Researcher: The target is an alpha-D-phosphohexomutase alpha/beta/alpha domain-containing protein from Bacteroidota.

Target sequence: MALIKSISGIRGTIGGKVDDNLTPLDVVKFTSAFGTWLQNNKNKKDLTLVIGRDARISGQMVSSLVTATLQGLGINVIDLGLSTTPTVEVMVPELNADGGIILTASHNPKQWNALKLLNDKGEFINGQAGAEVLAIAESEDFNYAKVDNLGKYETRNDGFDIHIKRFGLANGRCGCYQSQKIQKWG

Starting binder: DLAREFIEWLKEVIAFLRENAKPLSRDEQDRLLKGLEEAAAFYRGVDPNIEAQIRRLVSMVRDIIRRARQ

Co-folded model of the target and the binder:
């Protein structure tokens, strides 16, 4: 079995059969389920998600399907392109986004990819939220937007720039060589 | 703490660049390296072990970027 559904996302091998692998249909289905979950839980009209990916071979294809599906749900997309997982996590709350999706299978071989799901704090969703997403994926109870309400799409290339400031500017040091206290950002 | 978080992120950046430095534009590479060097300066003189580790990791980033530009 090369489609693995976990509490905070889905990972699988590219190609093969629907429900056995991470096919284009599986990408669309699980993206739709997460977007629908956000619509049900955020109770607001203009949702925005942050997307980032690594450079594995399937990354462009999976990212294209994810971003197009979110737009089809009426969810706005901020696409960071190539990024690190921690940078996507930081950018979600930094941009006041409603969540995010990280498209990486970490150290898995090249045939793997994943959709890793982030809440509005830039944290991986918990087990209860994950179970709700999977239930929506099973029911396929999705409501796609009419043409005038499709989600918007924009790119940003300043994710690393913003992330870096967390380590220099956010610690509150007076410019001396001693670190007194480091504030943690939630 | 932020110093440990920065060190762990630097390791992620190094792994990322080993596979992804060529697709990044020269401007993106320059901004990343400059920003990391500036952030690293904030940890000078606080803990010699932390400072040395950050300096080594930033040097690795610099070397990866230089090689990618050949």
């Amino acid at each position: 079995m090369a489609l693995i559904k976990s509490i905070s996302g889905i990972r699988g091998t590219i190609g093969g059969k629907v429900d056995d692998n991470l096919t284009p249909l599986d990408v669309v289905k699980f993206t739709s389920a997460f977007g629908t979950w956000l619509q049900n839980n955020k109770n607001k009209k203009d949702l925005t998600l942050v997307i980032g990916r690594d450079a594995r071979i399937s990354g462009q294809m999976v990212s294209s399907l994810v971003t197009a599906t979110l737009q089809g749900l009426g969810i706005n997309v901020i696409d960071l392109g190539l990024s690190t997982t921690p940078t996507v996590e930081v950018m979600v709350p930094e941009l006041n986004a409603d969540g995010g999706i990280i498209l990486t299978a970490s150290h898995n071989p090249k045939q793997w990819n994943a959709l890793k799901l982030l809440n509005d704090k830039g944290e991986f969703i918990n087990g209860q939220a994950g179970a709700e997403v999977l239930a929506i994926a099973e029911s396929e109870d999705f409501n796609y937007a009419k043409v005038d309400n499709l989600g918007k799409y924009e790119t940003r290339n300043d994710g690393f720039d913003i992330h870096i400031k967390r380590f220099g500017l956010a610690n509150g040091r007076c410019g001396c060589y001693q670190s007194q206290k480091i504030q943690k950002w939630g | 703490d932020l110093a440990r978080e920065f060190i762990e992120w630097l390791k992620e950046v190094i792994a990322f660049l080993r596979e992804n430095a060529k697709p990044l534009s020269r401007d993106e590479q320059d901004r990343l390296l400059k920003g990391l060097e500036e952030a690293a300066a904030f940890y000078r003189g606080v803990d010699p072990n932390i400072e040395a580790q950050i300096r080594r990791l930033v040097s690795m980033v610099r070397d990866i970027i230089r090689r990618a530009r050949q």

Modeller: All structures and binding effects here are computed estimates that only experiments could confirm.

Researcher: What does the first step, F6V, W9H, L36F and F42Q, do to the binder?

Modeller: It ranks far lower, with no reliable binding position. The binder's W9 reaches the target's P86, F160, H163, I164 and F167, and hydrogen-bonds to T84, T87 and H163. Shrinking it and F6, which rests on target F167, may remove too much nonpolar surface, though no change is isolated.

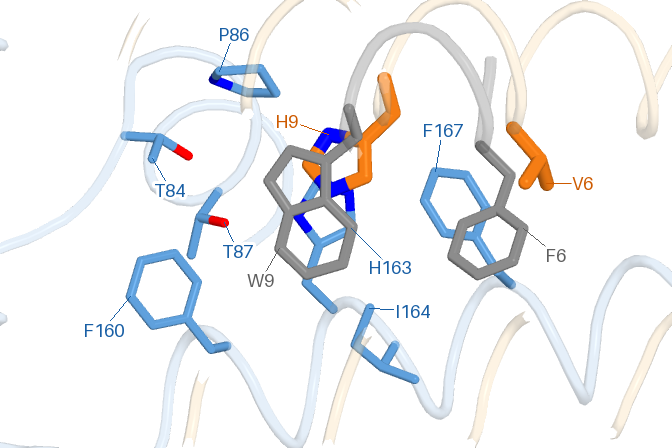
W9H and F6V near target P86, H163 and F167, with old side chains gray, new ones orange and target residues blue. Here and below, any dashes link polar atoms that lie close in one sampled model; the text follows the consensus of the predictions, so the two can differ.

Researcher: And E5M, W9T, R31K and G35R?

Modeller: That also ranks far worse and has no dependable placement. The binder's E5 and R31 originally form salt bridges with target R166 and D161. Methionine cannot pair charges, and threonine is much smaller than tryptophan, but any of the changes could contribute.

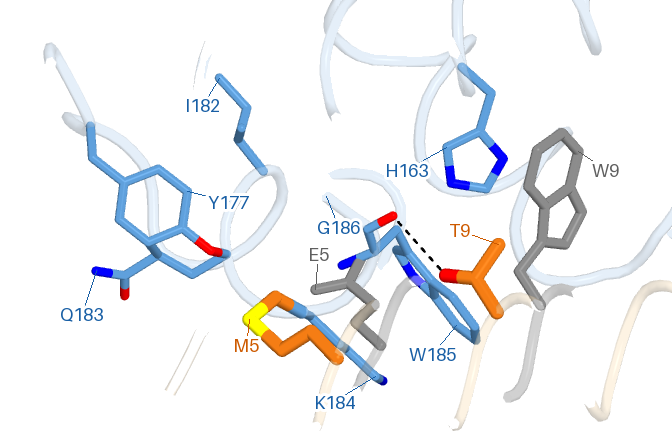
W9T and E5M with target H163, Y177 and I182.

Researcher: What about F42W alone?

Modeller: It is predicted to impair binding. The larger ring on the second helix still meets target G168 and R173, but binder E5 loses its salt bridge and Y43 stops leaning on target F167. The extra bulk may nudge its neighbours out of place.

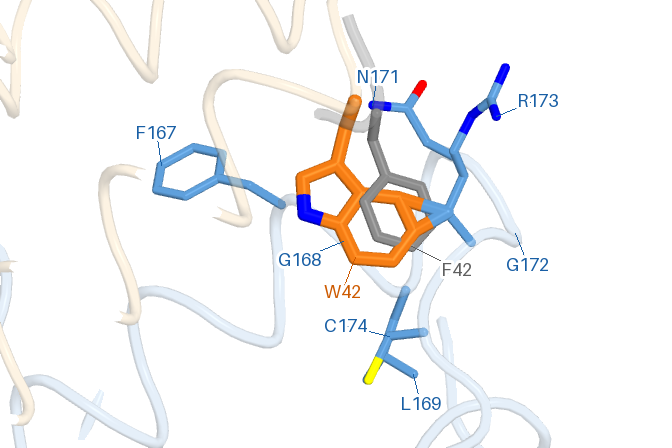
F42W beside target G168 and R173.

Researcher: Next come A3P, W9F, L24M and A39R.

Modeller: These are predicted to improve binding, and the result becomes the parent sequence. On the first helix, F9 gives up tryptophan's hydrogen bonds but keeps contact with target P86, F160, H163 and F167. Binder R39 reaches further than alanine, lying against target I164 and F167 and hydrogen-bonding to the I164 backbone. M24 grazes target L82, while P3 makes no lasting contact. The gain belongs to the group, and comes despite some losses, including the binder's E5 salt bridge.

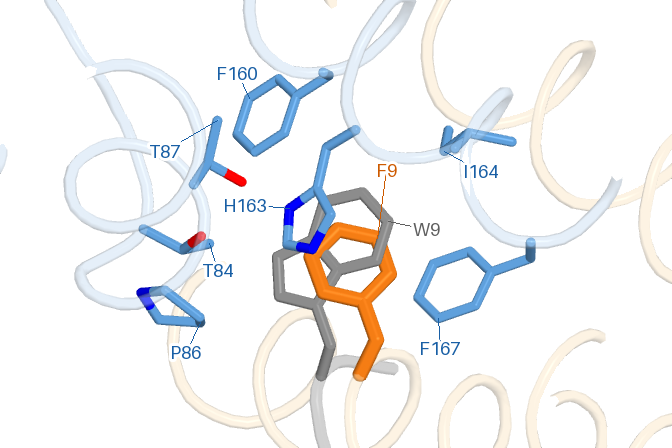
W9F among target P86, F160, H163 and F167.

Researcher: How does Y43L fare on that parent?

Modeller: It ranks lower. Tyrosine hydrogen-bonds to the backbone of target F167, whereas leucine only brushes that residue. Binder R39 also loses its backbone hydrogen bond. Leucine may lack the reach to hold this edge of the interface.

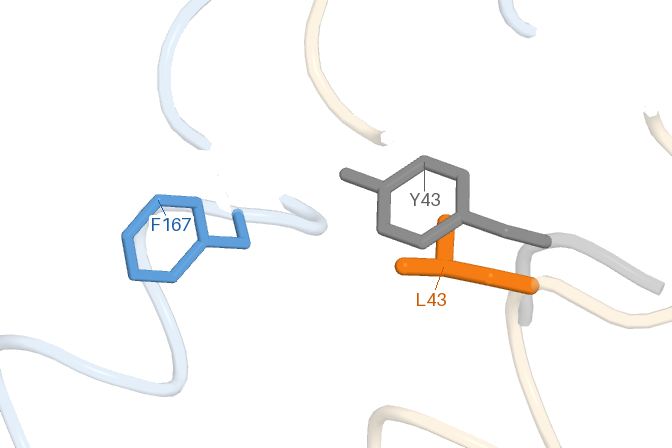
Y43L beside target F167.

Researcher: What happens with F16Y?

Modeller: The variant is predicted to bind much more weakly. The ring stays against target L82, S83 and T84, adds D54 and hydrogen-bonds to the S83 backbone, while binder N20 loses contact with D54. These contacts don't explain so large a drop. Possibly the hydroxyl costs more to bury than its hydrogen bond repays.

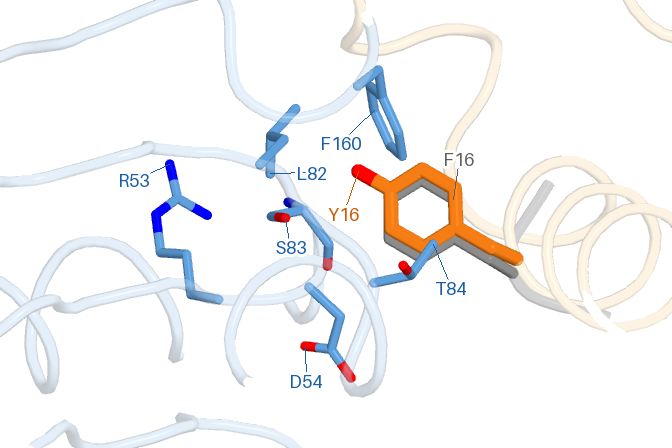
F16Y near target D54, L82, S83 and T84.

Researcher: And E19D, further along that helix?

Modeller: The ranking is essentially unchanged, so the parent sequence stays. Glutamate skims target H107 and the shorter aspartate skims A55, suggesting that neither contributes much.

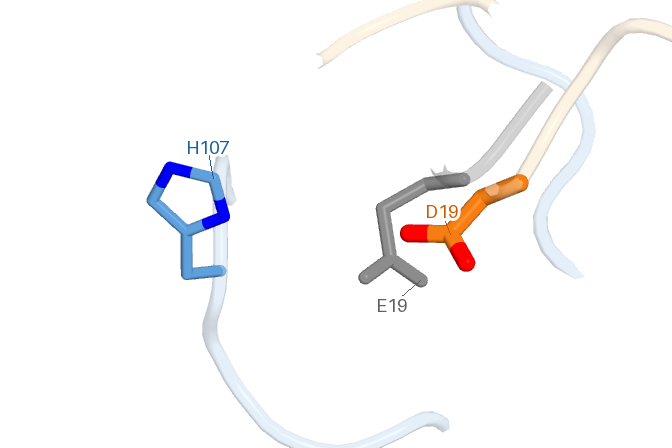
E19D near target H107.

Researcher: What does E28I do?

Modeller: It ranks far higher and is carried forward. Glutamate has no persistent partner here on the second helix, but isoleucine sits against target N157 and F160. Binder M24 also settles onto target L82, although R39 loses its backbone hydrogen bond. Covering the F160 ring with a branched hydrocarbon probably accounts for much of the gain.

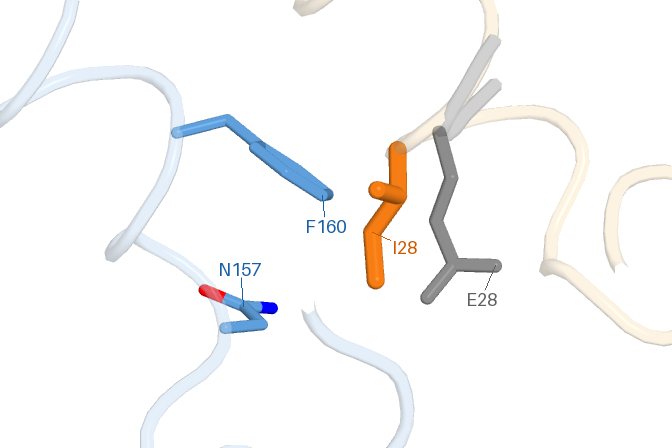
E28I beside target N157 and F160.

Researcher: Now L2V, E12R, L32F and R39K together?

Modeller: They are far inferior by the score, leaving the binder's position uncertain. In the parent, L2 touches target A170, E12 touches P86, L32 touches F160 and R39 touches F167. All these side chains change shape, and one reverses charge, so the cause can't be singled out.

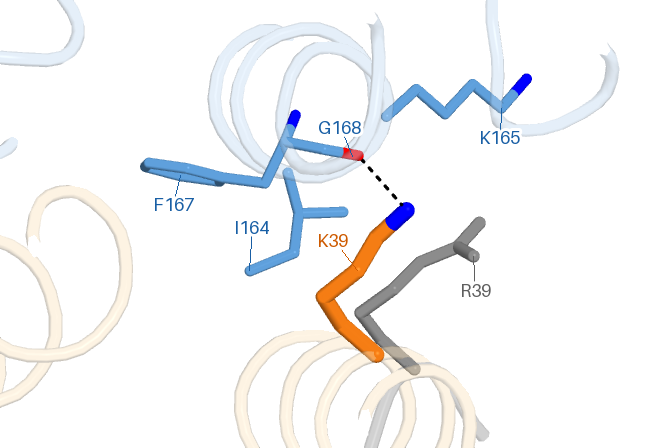
R39K near target I164 and F167.

Researcher: What about P23A, in the loop after the first helix?

Modeller: It ranks about level and isn't kept. Proline rests on target L82, while alanine only grazes L82 and A55, and binder M24 loses its hold on L82. Those loop contacts seem dispensable.

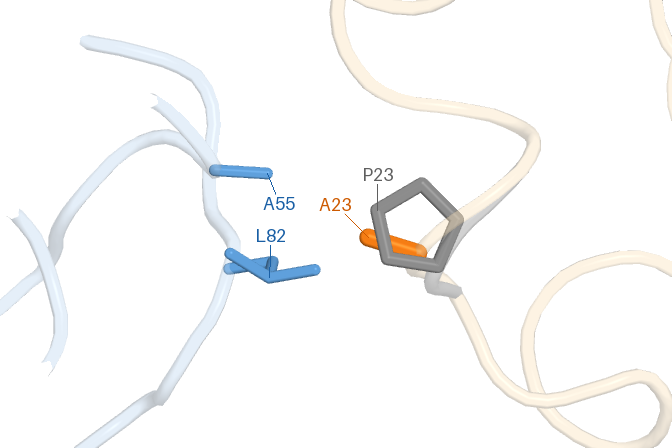
P23A near target A55 and L82.

Researcher: Suppose P23A comes with D1S, E5R and Y43F.

Modeller: Again there is no clear difference, and the parent stands. Binder S1 stays free, R5 brushes target F167, I182 and Q183, and the loop loosens as before. F43 loses tyrosine's hydrogen bond, but R39 regains its bond to the target's I164 backbone and F42 meets G168. The tyrosine hydroxyl therefore looks optional, at least in this combination.

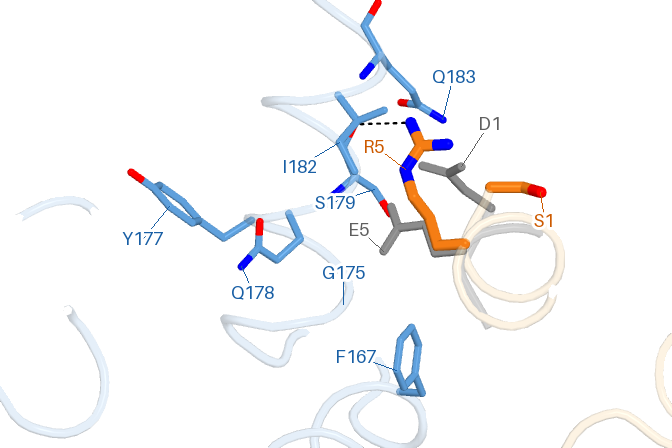
E5R and D1S with target F167, I182 and Q183.

Researcher: How about F6Y, F16Q, R31Y and G35V?

Modeller: That set ranks far worse, and no trustworthy complex emerges. Glutamine removes the ring lying against target D54 and L82 to T84, and Y31 cannot keep arginine's salt bridge to target D161. Valine also adds bulk near target I164. Any of these, or F6Y, might be responsible.

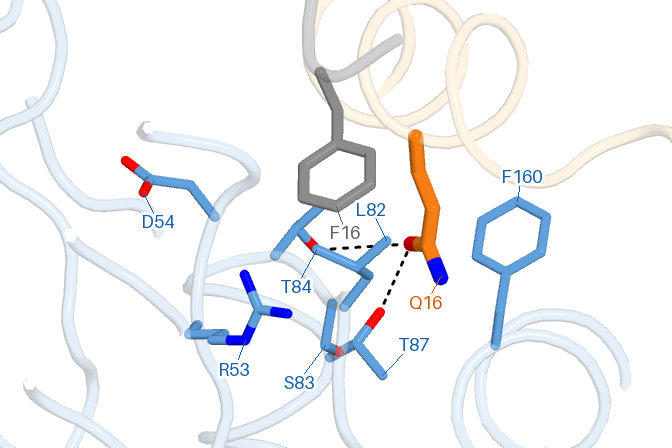
F16Q near target D54, L82, S83 and T84.

Researcher: And F6Y with V13M, N20Y and R31Q?

Modeller: Predicted binding is much weaker. Binder Y6 still meets target F167, and M13 gains contact with F160. However, Y20 loses asparagine's hydrogen bond to the target's A55 backbone, and Q31 loses both the D161 salt bridge and the hydrogen bonds to N157. The missing polar links are a plausible cause, though none is tested alone.

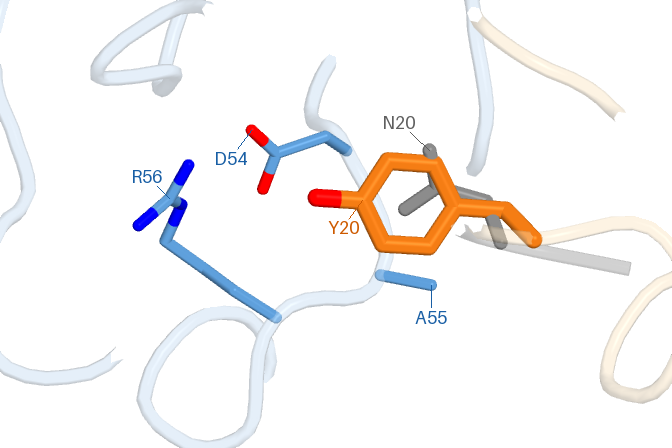
N20Y beside target D54, A55 and R56.

Researcher: What does S59G do in the third helix?

Modeller: It leaves the ranking much the same and isn't adopted. Neither serine nor glycine engages the target there.

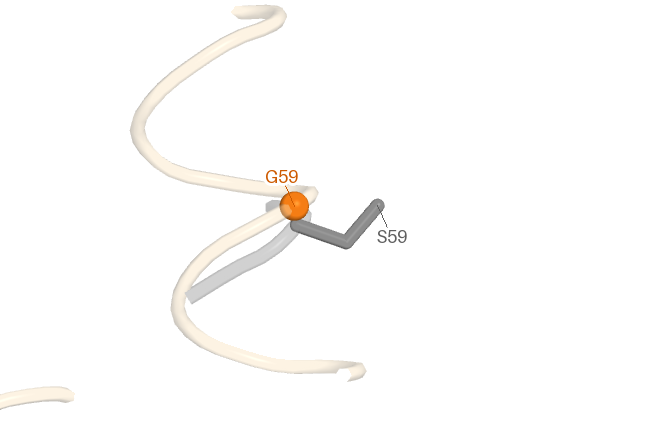
S59G, with no target residue close enough to be drawn.

Researcher: And F6D, E12R, E19Q and L36Y?

Modeller: The design ranks far lower, without a convincing placement. Aspartate puts a charge where binder F6 meets target F167, and tyrosine enlarges L36 next to target I164. E12R again appears in a large drop, but always alongside other changes, so its role is unresolved.

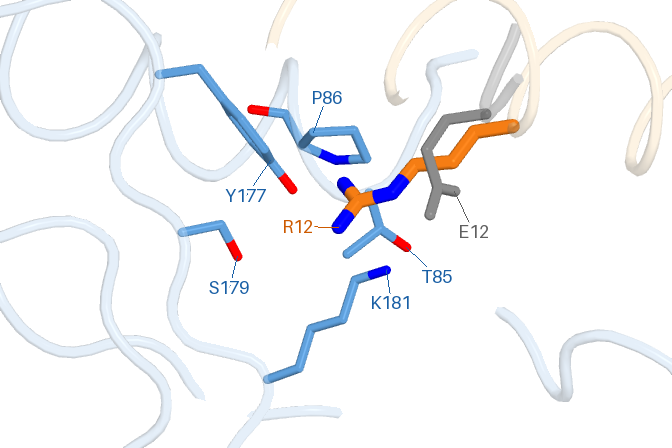
E12R, laid onto the earlier design's pose, near target T85 and P86.

Researcher: Which design is best overall?

Modeller: The one carrying A3P, W9F, L24M, E28I and A39R. It ranks far above the start, and its interface is confidently predicted.

Final binder: DLPREFIEFLKEVIAFLRENAKPMSRDIQDRLLKGLEERAAFYRGVDPNIEAQIRRLVSMVRDIIRRARQ

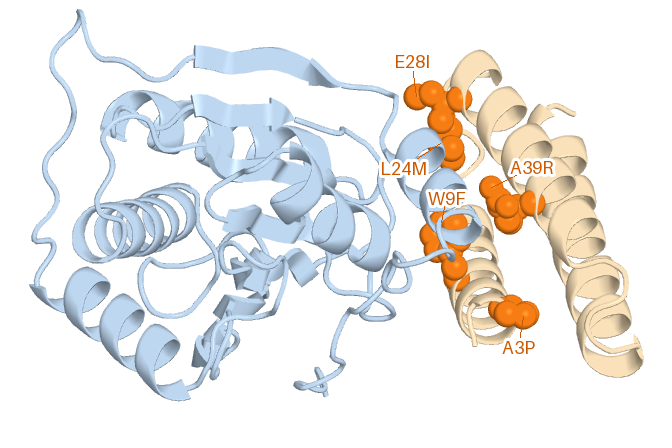
The whole final complex, with the target pale blue, the binder pale orange and side chains that differ from the start as orange spheres.

Researcher: So what does this target want from a binder?

Modeller: The predictions favor nonpolar cover along the target's F160, I164 and F167. The binder supplies it with aromatic rings at 6 and 9, leucines at 32 and 36, the long stem of R39 and, with the clearest individual evidence, isoleucine at 28. They also favor phenylalanine at 16, against the target's L82 to T84 loop.

Around that core, the best model uses binder R31 to pair with target D161 and N157, and N20 to hydrogen-bond to the A55 backbone. Position 43 appears to suit an aromatic ring. Binder positions 19, 23 and 59 tolerate the changes tried.

The predictions argue against tyrosine at 16, tryptophan at 42 and leucine at 43. Small or polar replacements for the rings at 6, 9 and 16, and replacing R31, also look risky, though that evidence comes only from combined changes.